# Replacements in a minibinder against Ataxin-7-like protein 2

The target is the SCA7 domain of human Ataxin-7-like protein 2.

Target sequence: RKMARKECDLNRQCGVINPETKKICTRLLTCKIHSVHQRREVQGRAKDFDVLVAELKANSRKGESPKE

Starting binder: PPPSHAELERMWDKLEDRALEYAREKAAEYRKKGRVTYDDVEDFIKEFVEYIKGDPELYASVLAIAAHNGEESEAAVFLDEELVQKLLEIFNQ

Structure prediction before any mutation:
């Protein structure tokens, strides 16, 4: 089984599980469907949720900037 | 009662579609700046929030999502990284 590993990167993605479908949410950490409370409660992230959000946004800024 | 997942999804999809539509209308103006950055997208979002205040149904959706998510501002509702990337694509081709 390889689905769980490819399905969600908990350091970049929402990770909240829909209890009706049993599917994990693969929207980014900034998901607007699930509340900040729900996203903060997800287990298995490498760092605090708010830190990961800041890193995601910083990487997005770097990727769009010619500064390198 | 708080909005259901399906209601939030519909509200968000509508807001996202309207933001993308507004961005396409402004694209020529933004492209004149050269390379459009994340900061430019943040400025666009502030303009868009002011624009949608003229649509009570859409504005109510912004407030509902802001309350649901615990967002600190109405503009923060639109700081979804997937949406930001779509906006950057529109502005940078």
């Amino acid at each position: 089984r390889k689905m769980a590993r490819k399905e969600c990167d908990l350091n970049r993605q929402c990770g909240v599980i829909n209890p009706e479908t049993k599917k994990i949410c693969t929207r980014l950490l900034t998901c607007k469907i699930h509340s900040v409370h729900q996203r903060r409660e997800v287990q298995g992230r490498a760092k605090d949720f708010d830190v990961l959000v800041a890193e995601l946004k910083a990487n997005s800024r770097k990727g769009e900037s010619p500064k390198e | 009662p708080p909005p259901s997942h399906a209601e939030l999804e519909r509200m968000w999809d509508k807001l996202e579609d309207r933001a993308l539509e507004y961005a396409r209308e402004k694209a020529a103006e933004y492209r004149k700046k050269g390379r459009v950055t994340y900061d430019d997208v943040e400025d666009f979002i502030k303009e868009f929030v002011e624009y949608i205040k003229g649509d009570p149904e859409l504005y109510a959706s912004v407030l509902a999502i802001a309350a649901h998510n615990g967002e600190e501002s109405e503009a923060a509702v639109f700081l979804d990284e997937e949406l930001v990337q779509k906006l950057l694509e529109i502005f940078n081709q």

All structures and outcomes here are computed predictions, untested by experiment.

## Mutant 1

The starting binder is the first reference, meaning the best design so far. Its Asn69 hydrogen-bonds to the backbone of target Lys32, which its Val77 only grazes. Is predicted binding worse or better with Asn69Tyr and Val77Gln?

Prediction: Far worse. No reliable bound arrangement emerges, so contacts cannot explain the result.

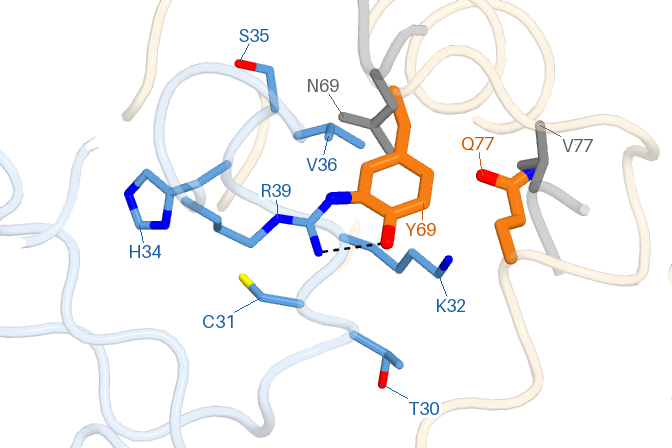
Asn69Tyr and Val77Gln near target Lys32 and Ser35, with old side chains gray, new ones orange and target residues blue. Only one of the repeated predictions is pictured each time, with dashes for its possible hydrogen bonds; the text goes by what most predictions agree on, which may be fewer bonds.

## Mutant 2

Binder Tyr38 rests against target Ser60 and Arg61; binder Glu47 makes no lasting target contact. Would Tyr38Arg with Glu47Met be a gain or a loss for modelled binding?

Prediction: A loss. Arg38 hydrogen-bonds to target Ser60 but brings positive charge close to target Arg61, so repulsion may contribute.

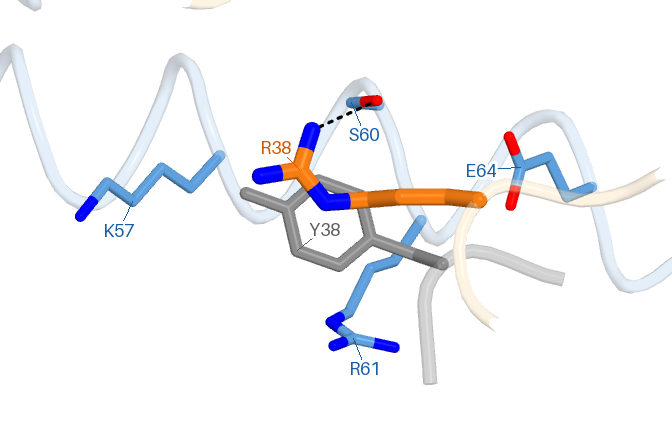
Tyr38Arg beside target Ser60, Arg61 and Glu64.

## Mutant 3

On the binder's first helix, His5, Glu9 and Trp12 surround target Ile33, which Leu8 only brushes. With His5Phe, Leu8Ile, Glu9Met and Trp12Val, is the expected result a stronger binder than the reference, or a weaker one?

Prediction: A weaker one. All the new side chains meet Ile33, but Val12 lacks tryptophan's contact with target Lys32. Losing that broad ring may outweigh the added hydrophobic contact.

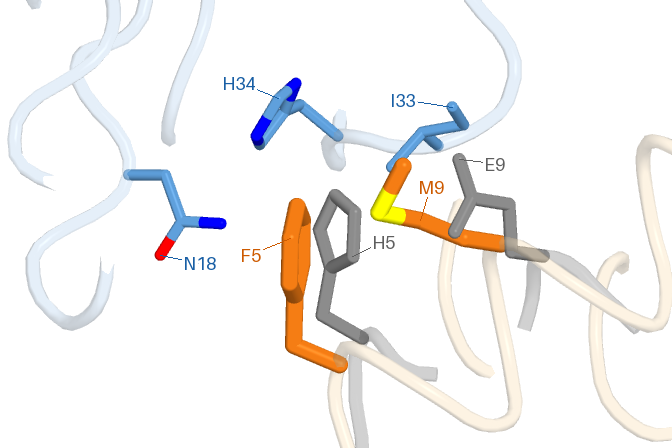
His5Phe and Glu9Met near target Asn18, Ile33 and His34.

## Mutant 4

Binder Leu79, in a loop, skims target Thr30 and Lys32; binder Val84 has no steady target partner. With Leu79Asp and Val84Ile, is the mutant predicted to bind better or worse than the reference?

Prediction: Better, and both replacements are kept. Asp79 forms a salt bridge with target Lys57 and a backbone hydrogen bond with Lys32, while Ile84 scarcely reaches target Arg61. An acid plausibly suits this lysine-flanked site, though neither replacement is tested alone.

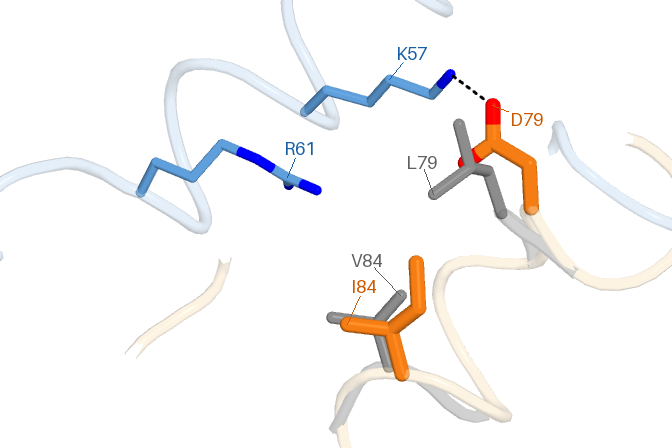
Leu79Asp and Val84Ile with target Lys57 and Arg61.

## Mutant 5

Binder Arg35, Tyr38, His68 and Asp80 hydrogen-bond to target Ser65, Ser60, Ile33 and Thr30, respectively. Is computed binding worse or better with Arg35Tyr, Tyr38Glu, His68Asn and Asp80Asn?

Prediction: Worse. Glu38 gains a salt bridge with target Arg61 and Asn80 bonds to Thr30's backbone, but the other hydrogen bonds named above disappear. The new charge pairing may not repay those losses.

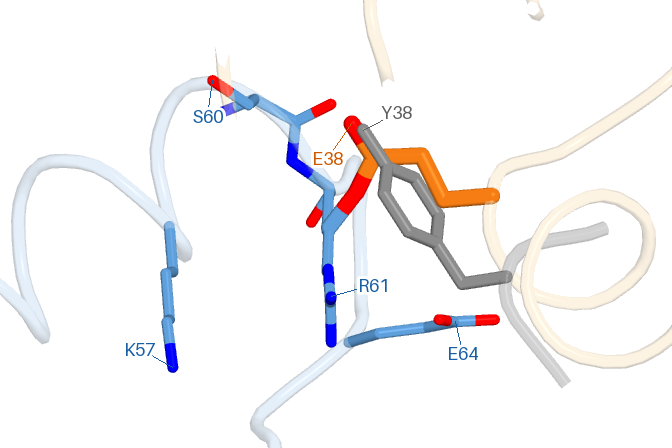
Tyr38Glu beside target Ser60 and Arg61.

## Mutant 6

Binder Tyr38 lies across target Ser60, Arg61 and Glu64, and binder Glu81 pairs with Arg61's charge. Would Tyr38Leu with Glu81Gln be a gain or a loss for predicted binding?

Prediction: A loss. Leu38 no longer reaches Ser60. Neutral Gln81 keeps hydrogen bonds to target Thr30 and Ser60 but gives up the salt bridge. Either change could be responsible.

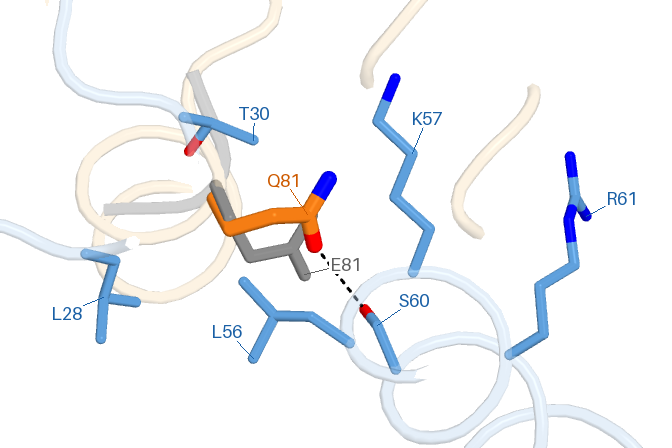
Glu81Gln among target Thr30, Ser60 and Arg61.

## Mutant 7

Binder Asp13 and Asp79 form salt bridges with target Arg27 and Lys57, respectively. Binder His68 bonds to target Ile33's backbone, while binder Ser61 lacks steady target contact. Are Asp13Glu, Ser61Ala, His68Asn and Asp79Leu expected to give a stronger binder or a weaker one?

Prediction: A weaker one. Both bridges and the hydrogen bond vanish, and new salt bridges elsewhere apparently fail to compensate.

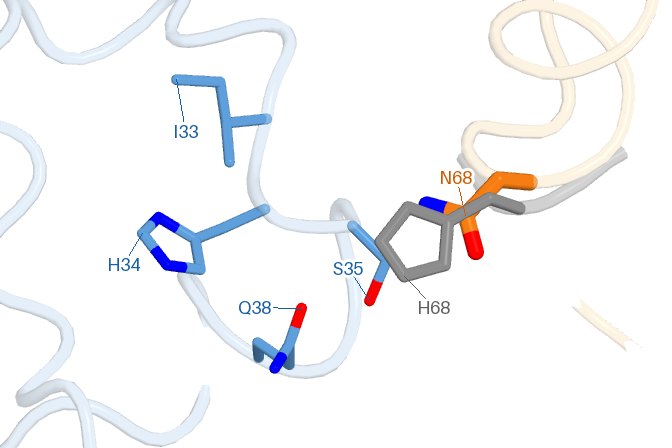
His68Asn near target Ile33 and Ser35.

## Mutant 8

Tyr59, on the binder's third helix, has no lasting target contact. Is Tyr59Ala predicted to bind better or worse than the reference?

Prediction: Probably worse. Ala59 also stays off the target, but the first helix's contacts shift, with binder His5 leaving target Ile33. The ring may help support the binder's fold.

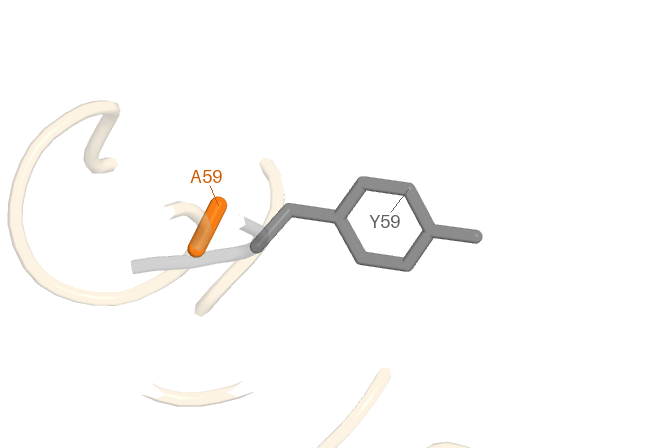
Tyr59Ala, with no target residue close enough to draw.

## Mutant 9

Binder Leu8 only brushes target Ile33. Is modelled binding worse or better with Leu8Met?

Prediction: Better, so Met8 joins the reference. It settles against Ile33, although binder His68 loses its bond to that residue's backbone. Methionine's longer, flexible side chain probably reaches this hydrophobic spot more easily.

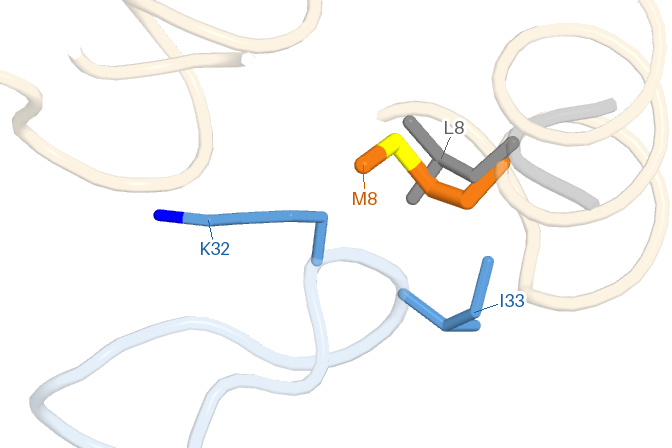
Leu8Met beside target Lys32 and Ile33.

## Mutant 10

Binder Lys46, Tyr51, Ala64 and Phe91 sit in helices, without steady target contacts. Would Lys46Tyr, Tyr51Glu, Ala64Val and Phe91Met be a gain or a loss for computed binding?

Prediction: A gain, and all four are carried forward. None engages the target, though binder Glu9 now touches target Ile33. The contacts explain little; the effect may act through the fold.

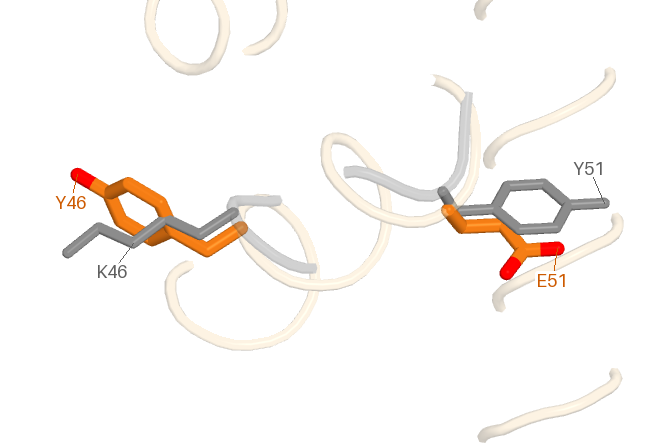
Lys46Tyr and Tyr51Glu, with no target residue near enough to show.

## Mutant 11

Binder His5 hydrogen-bonds to target Asn18 and His34 and leans on target Ile33. Is His5Ser predicted to be a stronger binder than the reference, or a weaker one?

Prediction: Neither; it is about equivalent, and His5 stays. Ser5 retains only the bond to His34, suggesting that the ring's packing is dispensable.

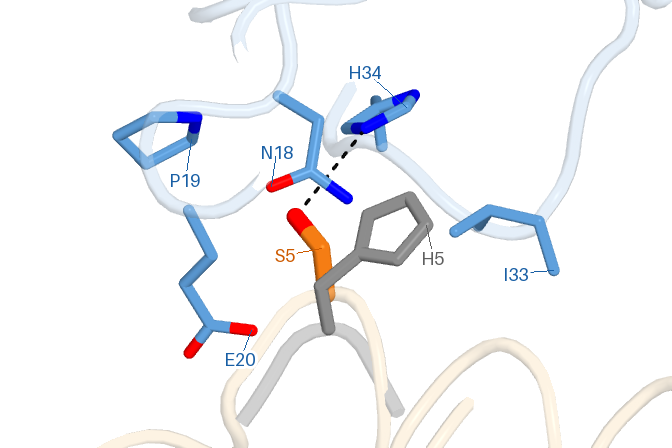
His5Ser near target Asn18, Ile33 and His34.

## Mutant 12

On the binder's second helix, Tyr38 bonds to target Ser60's backbone and lies against target Arg61 and Glu64. Is Tyr38Asp expected to bind better or worse than the reference?

Prediction: Far worse. Asp38 hardly reaches Ser60 or Arg61, despite a charge that complements arginine. This lone replacement suggests that tyrosine's reach and broad surface matter more here than charge.

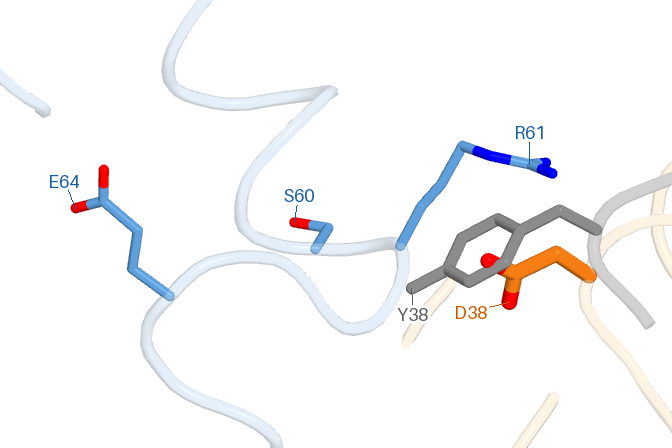
Tyr38Asp beside target Ser60, Arg61 and Glu64.

## Mutant 13

Binder His5 hydrogen-bonds to target Asn18 and His34, and binder Asp80 to target Thr30. Is predicted binding worse or better with His5Thr and Asp80Gln?

Prediction: Worse. Thr5 still touches Asn18 and Gln80 rests on target Lys32, but those hydrogen bonds are gone. Since the tolerated Ser5 keeps its His34 bond, either replacement could be at fault.

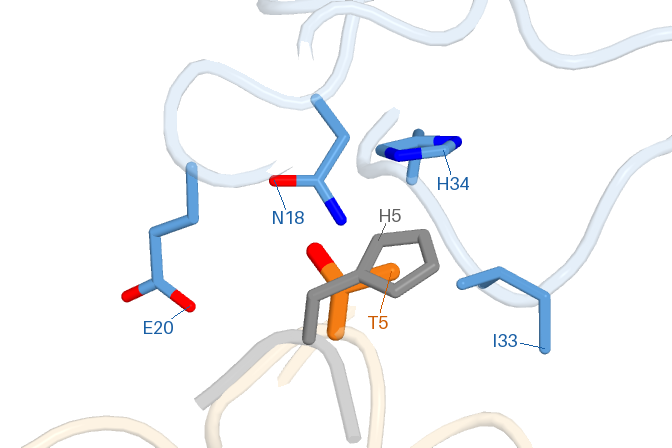
His5Thr near target Asn18 and His34.

## Mutant 14

Binder Tyr38 covers target Ser60 and Arg61, while binder Asp79, Asp80 and Glu82 engage target Lys57, Thr30 and Arg27, respectively. Would Tyr38Ala, Asp79Trp, Asp80Glu and Glu82Ser be a gain or a loss for modelled binding?

Prediction: A large loss. The binder cannot be placed with confidence. Removing the ring and two salt-bridging acids together probably strips away too much support.

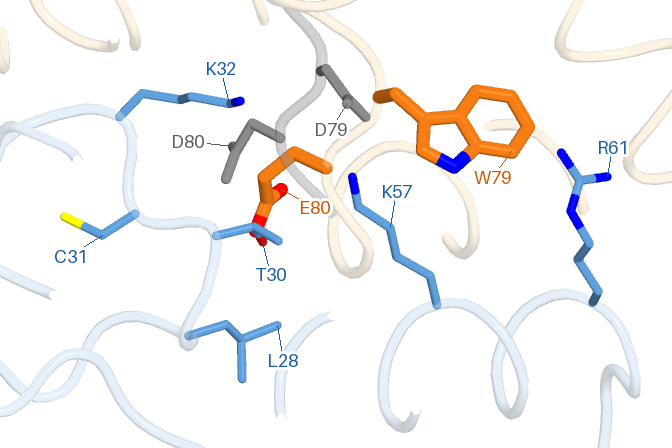
Asp80Glu and Asp79Trp near target Thr30, Lys32 and Lys57.

## Mutant 15

In the binder's loops, Thr37 touches target Glu64 and Asp80 bonds to target Thr30. Are Thr37Arg and Asp80Glu predicted to give a stronger binder or a weaker one?

Prediction: A much weaker one, with no dependable complex to inspect. Glutamate keeps the charge but may be too long for the Thr30 site; bulky Arg37 could equally be responsible.

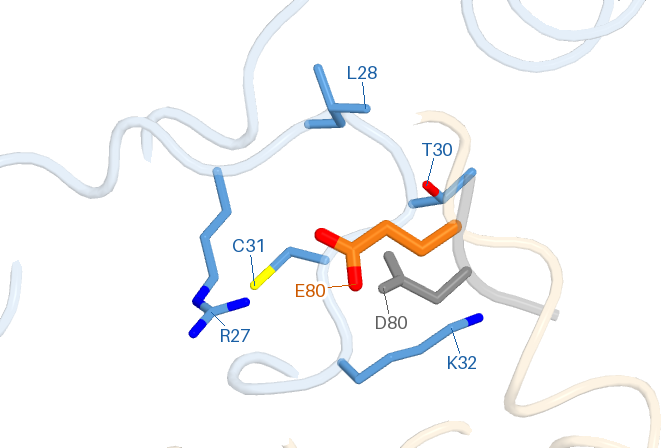
Asp80Glu near target Thr30 and Lys32.

## Mutant 16

Binder Met8 meets target Ile33, and binder Asp79 engages target Lys32 and Lys57. Binder Asp13 and Glu51 have no steady target partners in this reference. With Met8Leu, Asp13Glu, Glu51Tyr and Asp79Leu, is the mutant expected to bind better or worse?

Prediction: Far worse. Both leucines make only glancing contact, the Lys57 salt bridge disappears, and Glu13 and Tyr51 stay off the target. Undoing the contacts gained at positions 8 and 79 is a likely cause.

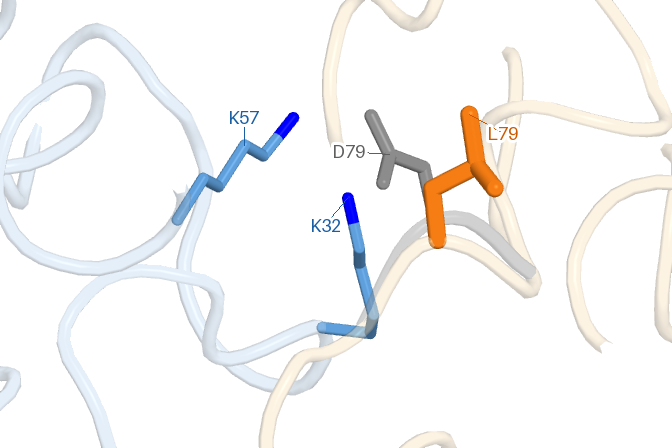
Asp79Leu with target Lys32 and Lys57.

## The best design

Mutant 10 is the best overall, predicted to bind far better than the start. It carries Leu8Met, Lys46Tyr, Tyr51Glu, Ala64Val, Leu79Asp, Val84Ile and Phe91Met.

Final binder: PPPSHAEMERMWDKLEDRALEYAREKAAEYRKKGRVTYDDVEDFIYEFVEEIKGDPELYASVLVIAAHNGEESEAAVFDDEELIQKLLEIMNQ

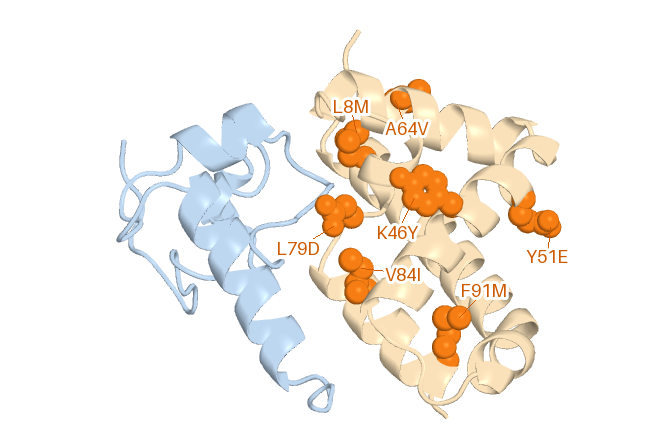
The final complex, with the target pale blue, the binder pale orange and side chains that differ from the start as orange spheres.

## What this target wants

The predictions favor an acidic run at binder positions 79 to 82, facing a positively charged target surface. Asp79, Glu81 and Glu82 pair with target Lys57, Arg61 and Arg27, respectively, while short Asp80 hydrogen-bonds to target Thr30. Binder Asn69 and Glu71 hold target Lys32 by its backbone and its charge. None of these positions is tested alone.

At binder position 38, they favor tyrosine, spanning target Ser60, Arg61 and Glu64. Around target Ile33, they favor hydrophobic reach from Met8 and probably Trp12. Binder position 5 accepts histidine or serine, both of which hydrogen-bond to target His34.

They argue against shrinking Tyr38 or giving that position a charge. More tentatively, they discourage neutralizing the acidic run, lengthening Asp80, adding bulk at Thr37 or Asn69, and trimming Tyr59 merely because it lies off the interface.